# Mutating a minibinder against a Streptomycetaceae carrier domain

The binder covers a mostly helical face of a carrier domain-containing protein from Streptomycetaceae. Leucine and isoleucine side chains form a hydrophobic patch there, bordered by serines, a glutamine and several acidic residues.

Target sequence: MSAITIDATAEAKVRDILANSLDLDGEELTRTGLFVDEYGADSLCAIEMLSALEVAFGVTIEQDELENMVHFEAVLEVLSRAESR

Starting binder, 93 residues: SDRLVELKKKRFPKNSVLYWAAAALIEILEREGLIEEYEEKFIIALKSGTDEELKRYFIRLFDDLEREAREKGFSPRMRRRIRIAKEWFRRRN

Predicted starting complex, target first:
Amino acid sequence: MSAITIDATAEAKVRDILANSLDLDGEELTRTGLFVDEYGADSLCAIEMLSALEVAFGVTIEQDELENMVHFEAVLEVLSRAESR
Amino acid sequence: SDRLVELKKKRFPKNSVLYWAAAALIEILEREGLIEEYEEKFIIALKSGTDEELKRYFIRLFDDLEREAREKGFSPRMRRRIRIAKEWFRRRN
């Protein structure tokens, strides 16, 4: 098992996934804007983000990380510690 | 529904797979105006079901909601979210 590397290409891919889940233009997504407060995210949105990231990066993200996925930068941190499947 | 939310919190460890699946199902029912139709059965399941019975009930409820989405014409966004949440839940059980 190995952690994935978050380079600029991976970061752009994460941004696109999150923006799609939040129904936003990618440019609207800031690095520290809280998903719930700024974009109205809910439990369904959080699960969508987690699932899309697992598929796109071939990783498993524990569901207890859902509470940590609060903004873009935090998602990058969660992804950096996720295990490859 | 405040009652479903409180029962979910009481029944499941915070952040467990069943906790998040219940949260997702409650949100779908609330957003699509289906609480009245499903709440009684959901409450009974939460109060009296084993974890295995609840896993099976949640899968059936996701399936029912996919059917409702087709029949009642839920938005493409909600249909996608139901499908994704169901697949997420299936992968963890």
């Amino acid at each position: 098992m190995s952690a994935i590397t978050i380079d600029a290409t991976a970061e752009a891919k994460v941004r696109d996934i999150l923006a799609n889940s939040l129904d936003l233009d990618g440019e609207e997504l800031t690095r520290t804007g809280l998903f719930v407060d700024e974009y109205g995210a809910d439990s369904l949105c959080a699960i969508e983000m987690l699932s899309a990231l697992e598929v796109a990066f071939g990783v498993t993200i524990e569901q207890d990380e859902l509470e940590n996925m609060v903004h873009f930068e935090a998602v990058l941190e969660v992804l950096s510690r996720a295990e490859s499947r | 529904s405040d009652r479903l939310v409180e029962l979910k919190k009481k029944r499941f460890p915070k952040n467990s797979v069943l906790y998040w699946a219940a949260a997702a199902l409650i949100e779908i029912l609330e957003r699509e105006g289906l609480i009245e139709e499903y709440e009684e059965k959901f409450i009974i399941a939460l109060k009296s079901g084993t974890d295995e019975e609840l896993k099976r009930y949640f899968i059936r409820l996701f399936d029912d909601l996919e059917r409702e989405a087709r029949e009642k014409g839920f938005s493409p966004r909600m249909r996608r979210r139901i499908r994704i949440a169901k697949e997420w839940f299936r992968r963890r059980n």

All the structures and binding effects here are predicted by computation, and none is a laboratory measurement.

The binder mainly uses two helices. On helix 2, Trp20 lies against target Ser43 and Leu66, while Glu27, Ile28 and Arg31 gather around target Asp42 and Leu44. Helix 5 rests Trp88 on target Ile47 and presents a row of arginines to the acidic border. Each mutant is compared with the parent, meaning the best design so far, which at first is the starting sequence.

## A24E

With A24E, predicted binding suffers badly. The binder's Ala24, on helix 2, only grazes target Leu44 and Ile47, and with glutamate there the complex cannot be modelled reliably. The likely trouble is a larger, charged group pushed against hydrocarbon, where it would shed water without gaining a partner.

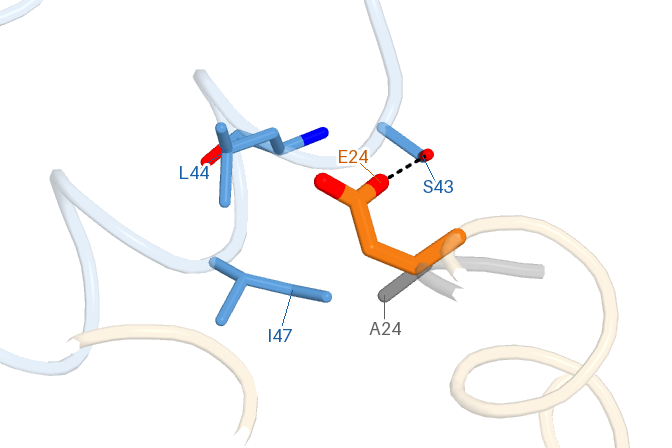
A24E beside target Ser43, Leu44 and Ile47, with the old side chain in gray, the new one in orange and target residues in blue. Throughout, dashed lines are the polar contacts of just the one model drawn; a bond that most other predictions lack is treated as absent in the text.

## V17T and R92K

V17T with R92K is worth a look because it doesn't move predicted binding. On helix 2, Thr17 hydrogen-bonds to target Gln63, which valine simply leaned on. On helix 5, Lys92 keeps both of arginine's interactions, a salt bridge to target Glu54 and a hydrogen bond to the backbone of target Ile61. Either long cation seems to serve.

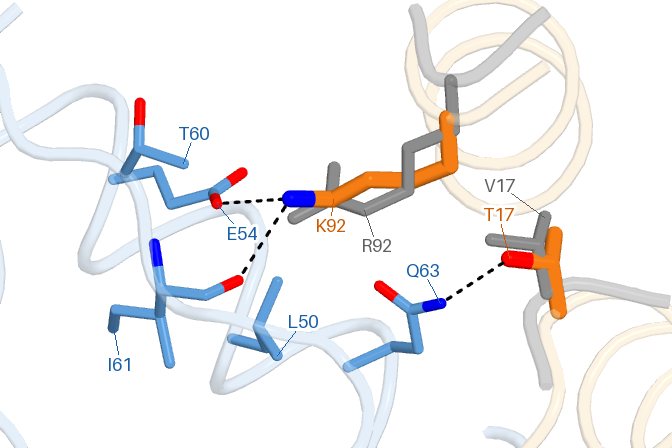
V17T and R92K with target Glu54, Ile61 and Gln63.

## R31H and R81Y

The R31H/R81Y mutant is predicted to bind far worse. In the parent, both arginines form salt bridges with target Asp42, and Arg81 also reaches target Glu48 and the backbone of Ser21. The mutant has no trustworthy placement on the target. Replacing two flexible cations with rigid, largely neutral rings plausibly suits this acidic area poorly, though neither mutation can be blamed alone.

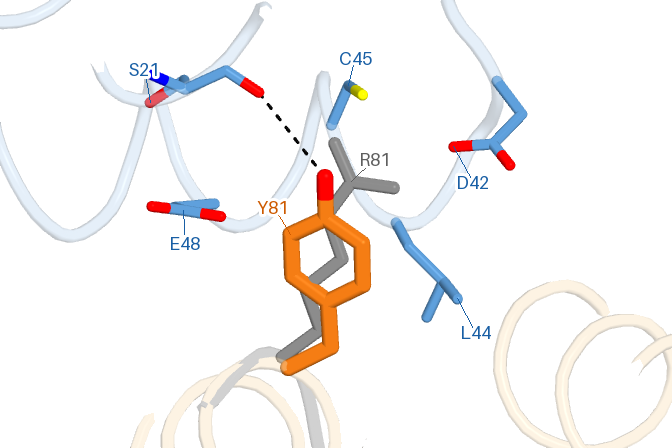
R81Y among target Ser21, Asp42, Leu44, Cys45 and Glu48.

## I28N

What I28N does to predicted binding is essentially nothing. Asparagine sits against target Leu44 as isoleucine did. Nearby, binder Glu27 gains a hydrogen bond to target Ser43, while binder Arg81 loses its bridge to target Asp42. These shifts may offset each other, and position 28 apparently need not be hydrophobic.

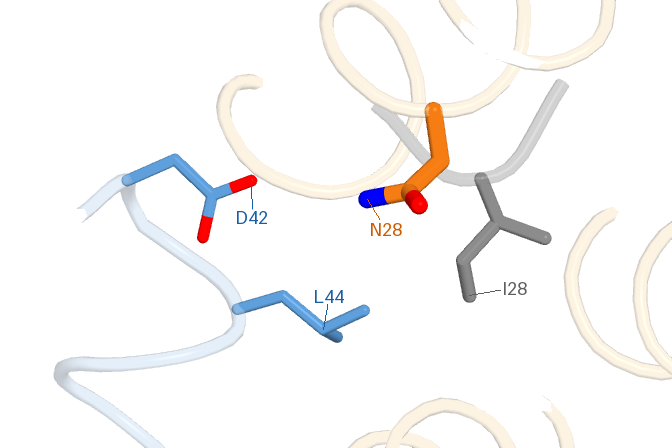
I28N next to target Asp42 and Leu44.

## A23Y and E27H

With A23Y and E27H together, modelled binding suffers. Locally, both look reasonable: Tyr23 lies against target Ser43, and His27 replaces a like-charge approach to target Asp42 with a hydrogen bond. Further along helix 2, however, Val17 loses target Gln63 and Trp20 loses target Ser43. The added bulk may change how the helix sits.

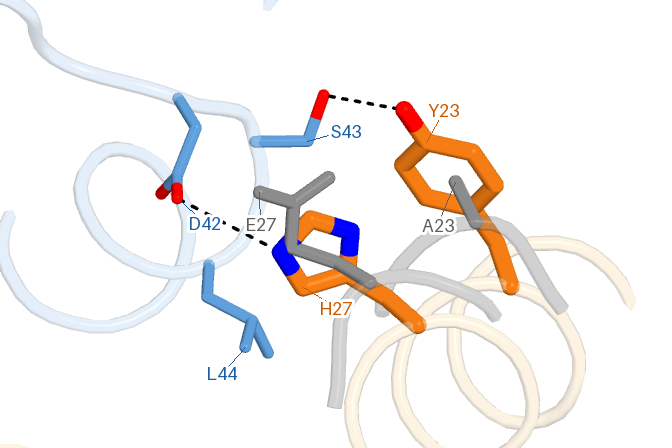
A23Y and E27H facing target Asp42, Ser43 and Leu44.

## R56E

R56E reverses a charge without moving predicted binding. Position 56 is on the binder's helix 4, and neither side chain holds a contact with the target. A few polar contacts rearrange elsewhere, but an extra negative charge seems tolerable away from the interface, even with an acidic target.

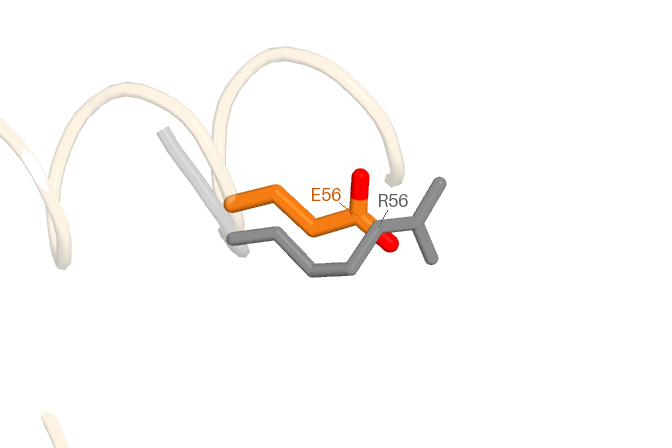
R56E, with no target residue near enough to draw.

## S16N and E27H

The S16N/E27H mutant is expected to bind about as well as the parent. Binder loop position 16 only brushes target Gln63 either way. His27 again hydrogen-bonds to target Asp42, while binder Arg31 loses its bridge there. The Val17 and Trp20 contacts lost in A23Y/E27H vanish here too, so they don't explain that earlier drop. Tyr23 becomes the likelier cause, although it is not tested alone.

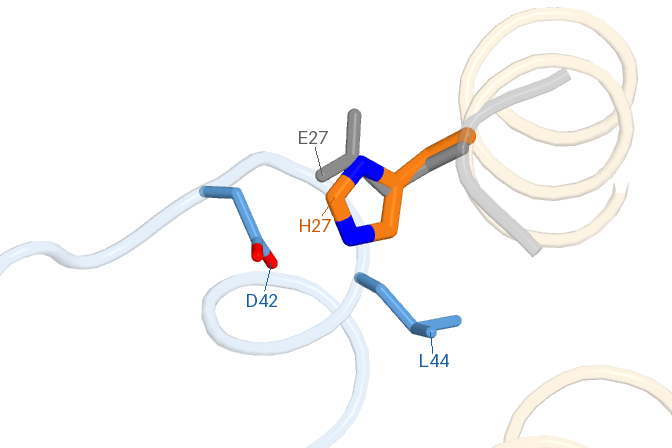
E27H beside target Asp42 and Leu44.

## R31K

Relative to the parent, R31K does next to nothing to computed binding. Lysine preserves the salt bridge from helix 2 to target Asp42, suggesting that this contact has no special need for arginine's broad guanidinium group.

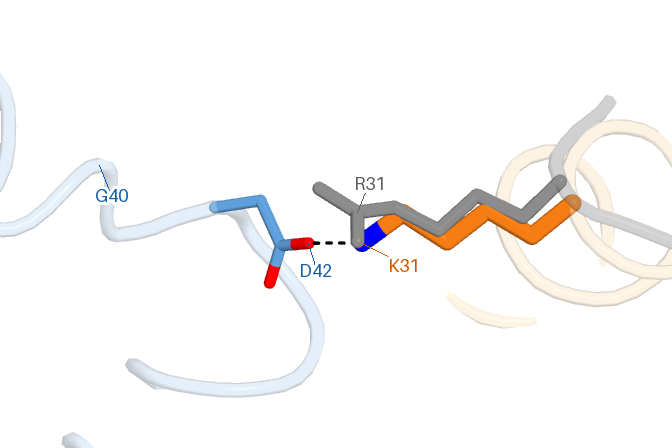
R31K near target Gly40 and Asp42.

## W20A and A24I

As for W20A with A24I, predicted binding falls sharply. The binder's Trp20 spans target Ser43 and Leu66, whereas alanine there just skims target Gln63. Ile24 does reach target Ile47, but the pair still loses. Removing the indole probably leaves a gap, and a branched residue at 24 may also crowd the interface. This mutant cannot separate the two effects.

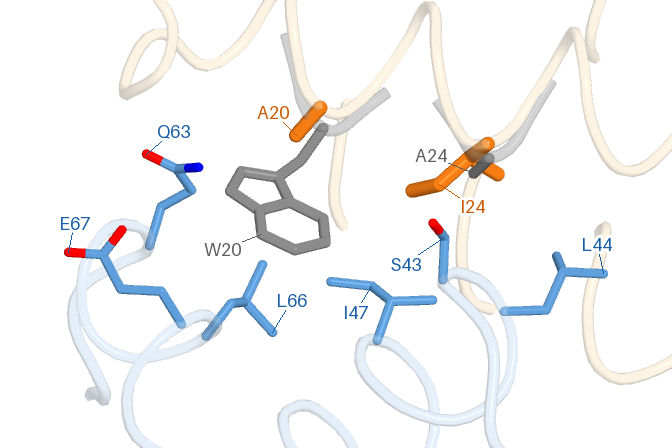
W20A and A24I with target Ser43, Ile47, Gln63 and Leu66.

## R81F and R92V

R81F with R92V deserves a look because it impairs modelled binding. Both mutations remove a cation from helix 5. Phe81 rests on target Leu44 and Glu48 but cannot make arginine's salt bridges or hydrogen bond. The short Val92 lets go of target Glu54 and Ile61 altogether. Losing polar anchors at two points along the helix is a reasonable explanation.

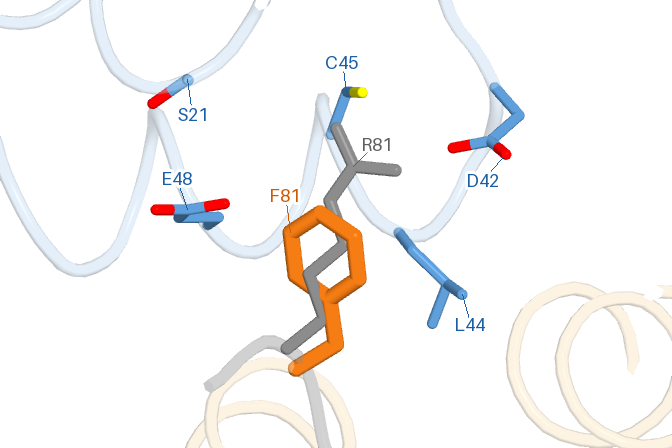
R81F with target Ser21, Asp42, Leu44 and Glu48.

## E27L and M78I

The E27L/M78I mutant binds about equally, going by the prediction. Leu27 stays against target Asp42 and Leu44 without glutamate's repulsive charge, while Ile78 on helix 5 nearly loses the contact methionine had with target Leu44. A small gain may cancel a small loss, or neither mutation may matter much.

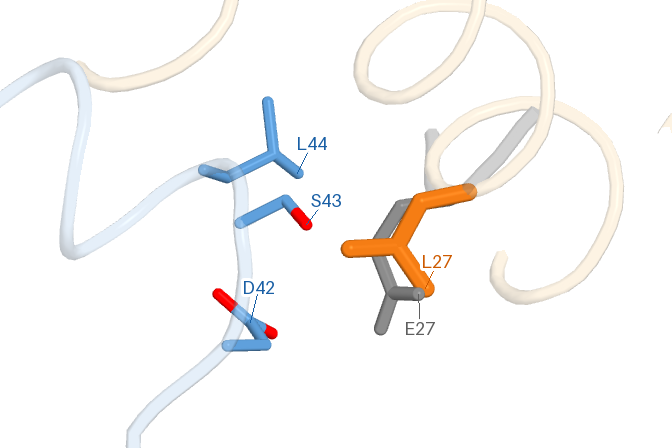
E27L against target Asp42, Ser43 and Leu44.

## R81L

What R81L does to expected binding is very little. Leucine keeps contact with target Leu44 and Glu48 while giving up the salt bridges and the hydrogen bond to target Ser21. Arg81's polar network therefore looks replaceable, at least by an aliphatic side chain. The drop with R81F/R92V more likely reflects the aromatic ring, the loss of Arg92, or both.

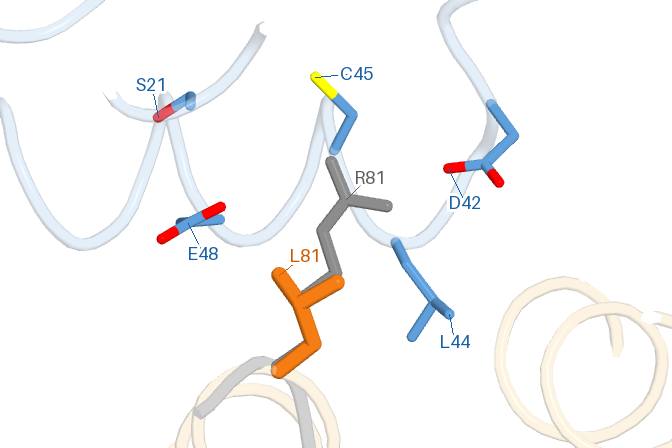
R81L amid target Ser21, Asp42, Leu44 and Glu48.

## A24Y and R81H

With A24Y and R81H, computed binding suffers. Tyr24 touches target Ser43, Leu44 and Ile47 and adds hydrogen bonds to their helix's backbone, while His81 trades the salt bridges for a hydrogen bond to target Glu48. Binder Val17 and Trp20 lose their respective contacts with target Gln63 and Ser43. Tyrosine may be too large for its place despite those new interactions, but histidine could share the blame.

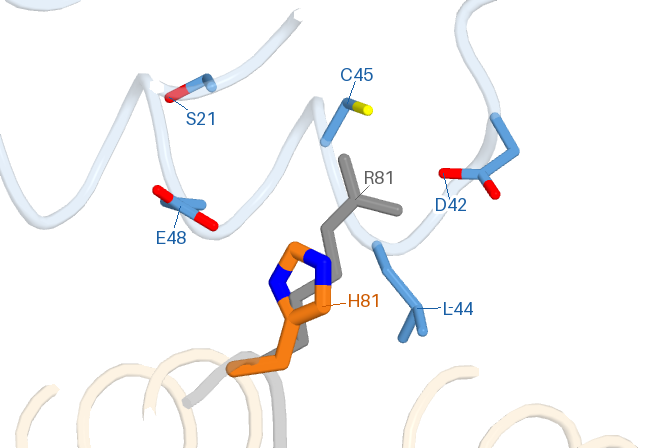
R81H near target Asp42, Leu44, Cys45 and Glu48.

## I28L and W88L

I28L with W88L is instructive because it greatly impairs predicted binding. Leu28 still meets target Leu44, but Leu88 contacts target Leu50 in place of Ile47. Its helix 5 neighbours Met78, Arg81 and Arg91 each lose a contact too. Since position 28 tolerates asparagine, the missing aromatic ring at 88 is the stronger suspect, though it is not isolated.

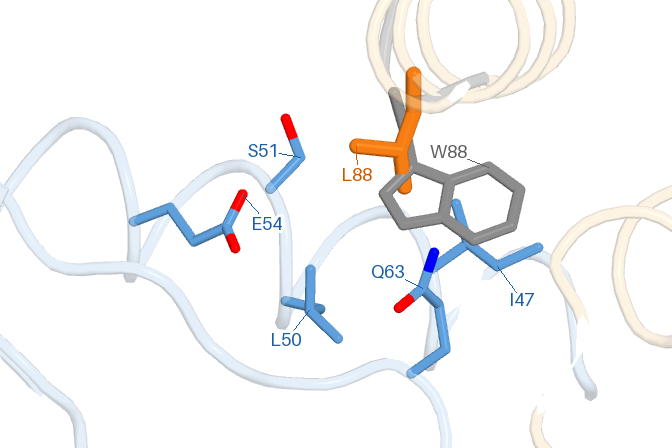
W88L with target Ile47, Leu50, Ser51 and Gln63.

## E27D

The E27D mutant is predicted to bind better. Aspartate is one methylene shorter than glutamate, and here it hydrogen-bonds to the backbone of target Ser43. Binder Ala24 settles against target Leu44, and binder Arg77 reaches the backbone of target Asn20, although Arg81 and Arg91 each give up a polar contact.

The like charge of target Asp42 is still close, so the gain probably comes from geometry. Backbone NH groups at the start of a helix, where target Ser43 sits, are good partners for a short carboxylate. E27D is carried forward as the new parent.

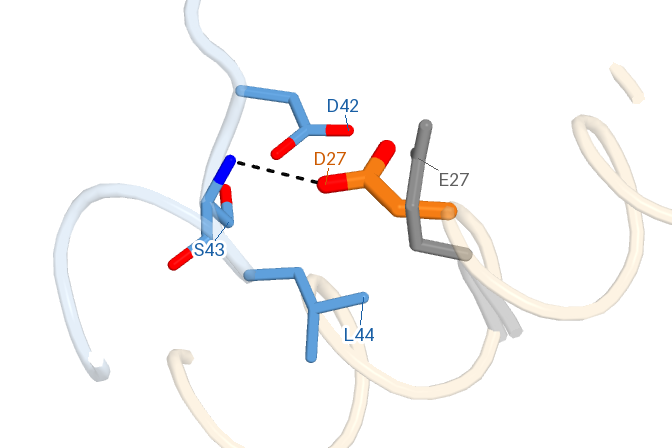
E27D alongside target Asp42, Ser43 and Leu44.

## K14A

Relative to the new parent, K14A does essentially nothing to modelled binding. Lys14, in the binder loop before helix 2, forms a salt bridge with target Glu67 that alanine cannot replace. Bridges at the edge of an interface often contribute little because water competes for both charges, which may be the case here.

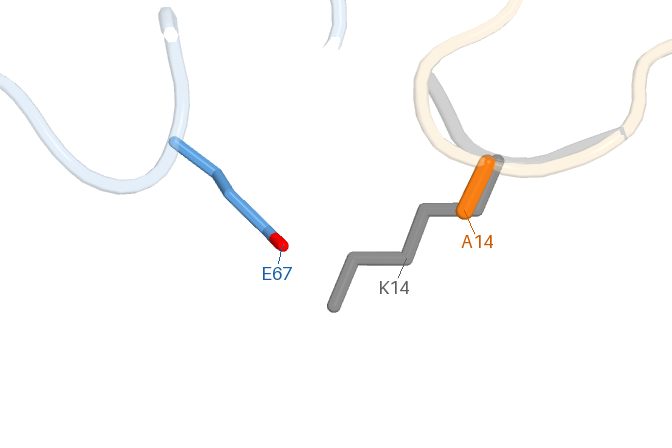
K14A opposite target Glu67.

## A23E and D27G

When A23E is combined with D27G, predicted binding suffers. Glu23 gains a hydrogen bond to target Ser43, but Gly27 has no lasting contact, so aspartate's hold on the target backbone is gone. Glycine also tends to destabilize helices, and position 23 may prefer a small residue. Any of these could contribute.

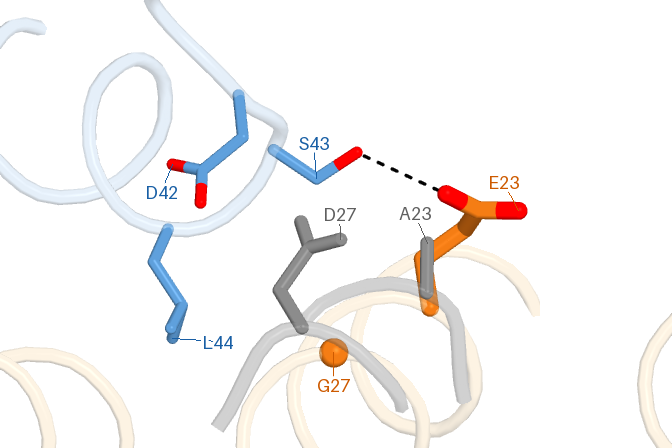
A23E and D27G by target Asp42, Ser43 and Leu44.

## K14R and I28R

K14R with I28R merits a look because it weakens computed binding. Arg14 keeps the bridge to target Glu67, and Arg28 adds one to target Asp42 while still touching target Leu44. Among other shifts, binder Asn15 loses target Glu67 and binder Trp20 loses target Ser43. With gains and losses mixed, the contacts don't clearly explain the result.

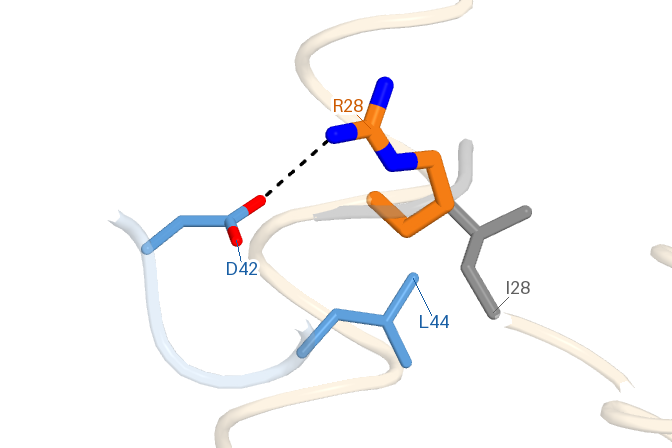
I28R with target Asp42 and Leu44.

## N15S and W88F

The N15S/W88F mutant is expected to bind better. Where Trp88 rested on target Ile47 alone, the smaller Phe88 nestles among target Ile47, Leu50, Gln63 and Leu66. In the binder loop, Ser15 keeps the backbone hydrogen bond to target Gln63 but drops asparagine's contacts with target Asp64 and Glu67. Lys14 now touches target Glu67 without a salt bridge.

A better fit of the phenyl ring in the hydrophobic patch is the natural inference, but neither mutation is tested alone. Both are carried forward.

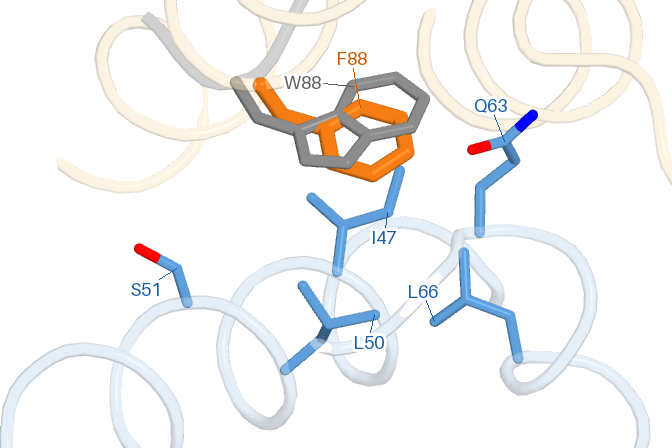
W88F among target Ile47, Leu50, Gln63 and Leu66.

## N15S, E27D and W88F together

The best design overall carries N15S, E27D and W88F. It is predicted to bind far better than the starting design, and its interface is modelled with confidence.

Final sequence: SDRLVELKKKRFPKSSVLYWAAAALIDILEREGLIEEYEEKFIIALKSGTDEELKRYFIRLFDDLEREAREKGFSPRMRRRIRIAKEFFRRRN

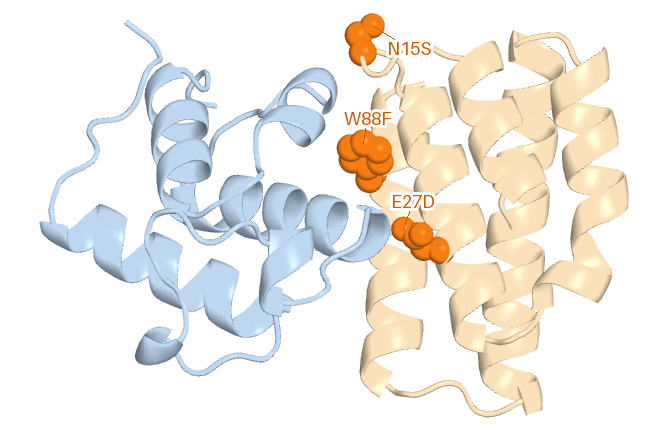
The whole final complex, with the target in pale blue, the binder in pale orange and the side chains changed by N15S, E27D and W88F as orange spheres.

## What this target wants from a binder

The predictions favor aromatic side chains over the hydrophobic patch: phenylalanine at binder position 88, against target Ile47, Leu50 and Leu66, and tryptophan at 20, spanning target Ser43, Gln63, Leu66 and Glu67. At 27 they favor aspartate, which in the final design hydrogen-bonds to the backbone of both target Ser43 and Leu44. That is the only gain traced to a single mutation.

Around the border, the favored design keeps cations at binder positions 31 and 92, facing target Asp42 and Glu54, and lysine does about as well as arginine. Binder position 81 accepts arginine or leucine, and 15 binds through its backbone, so serine suffices. Positions 14, 17 and 56 also allow some freedom.

The predictions argue against removing either aromatic ring, enlarging the binder's Ala23 or Ala24, or placing a ring at 81, glycine at 27 or arginine at 28. Apart from A24E, those warnings come from double mutants and are correspondingly less certain. Although this surface is acidic, the modelled binding seems to depend more on how well the side chains fit than on adding salt bridges.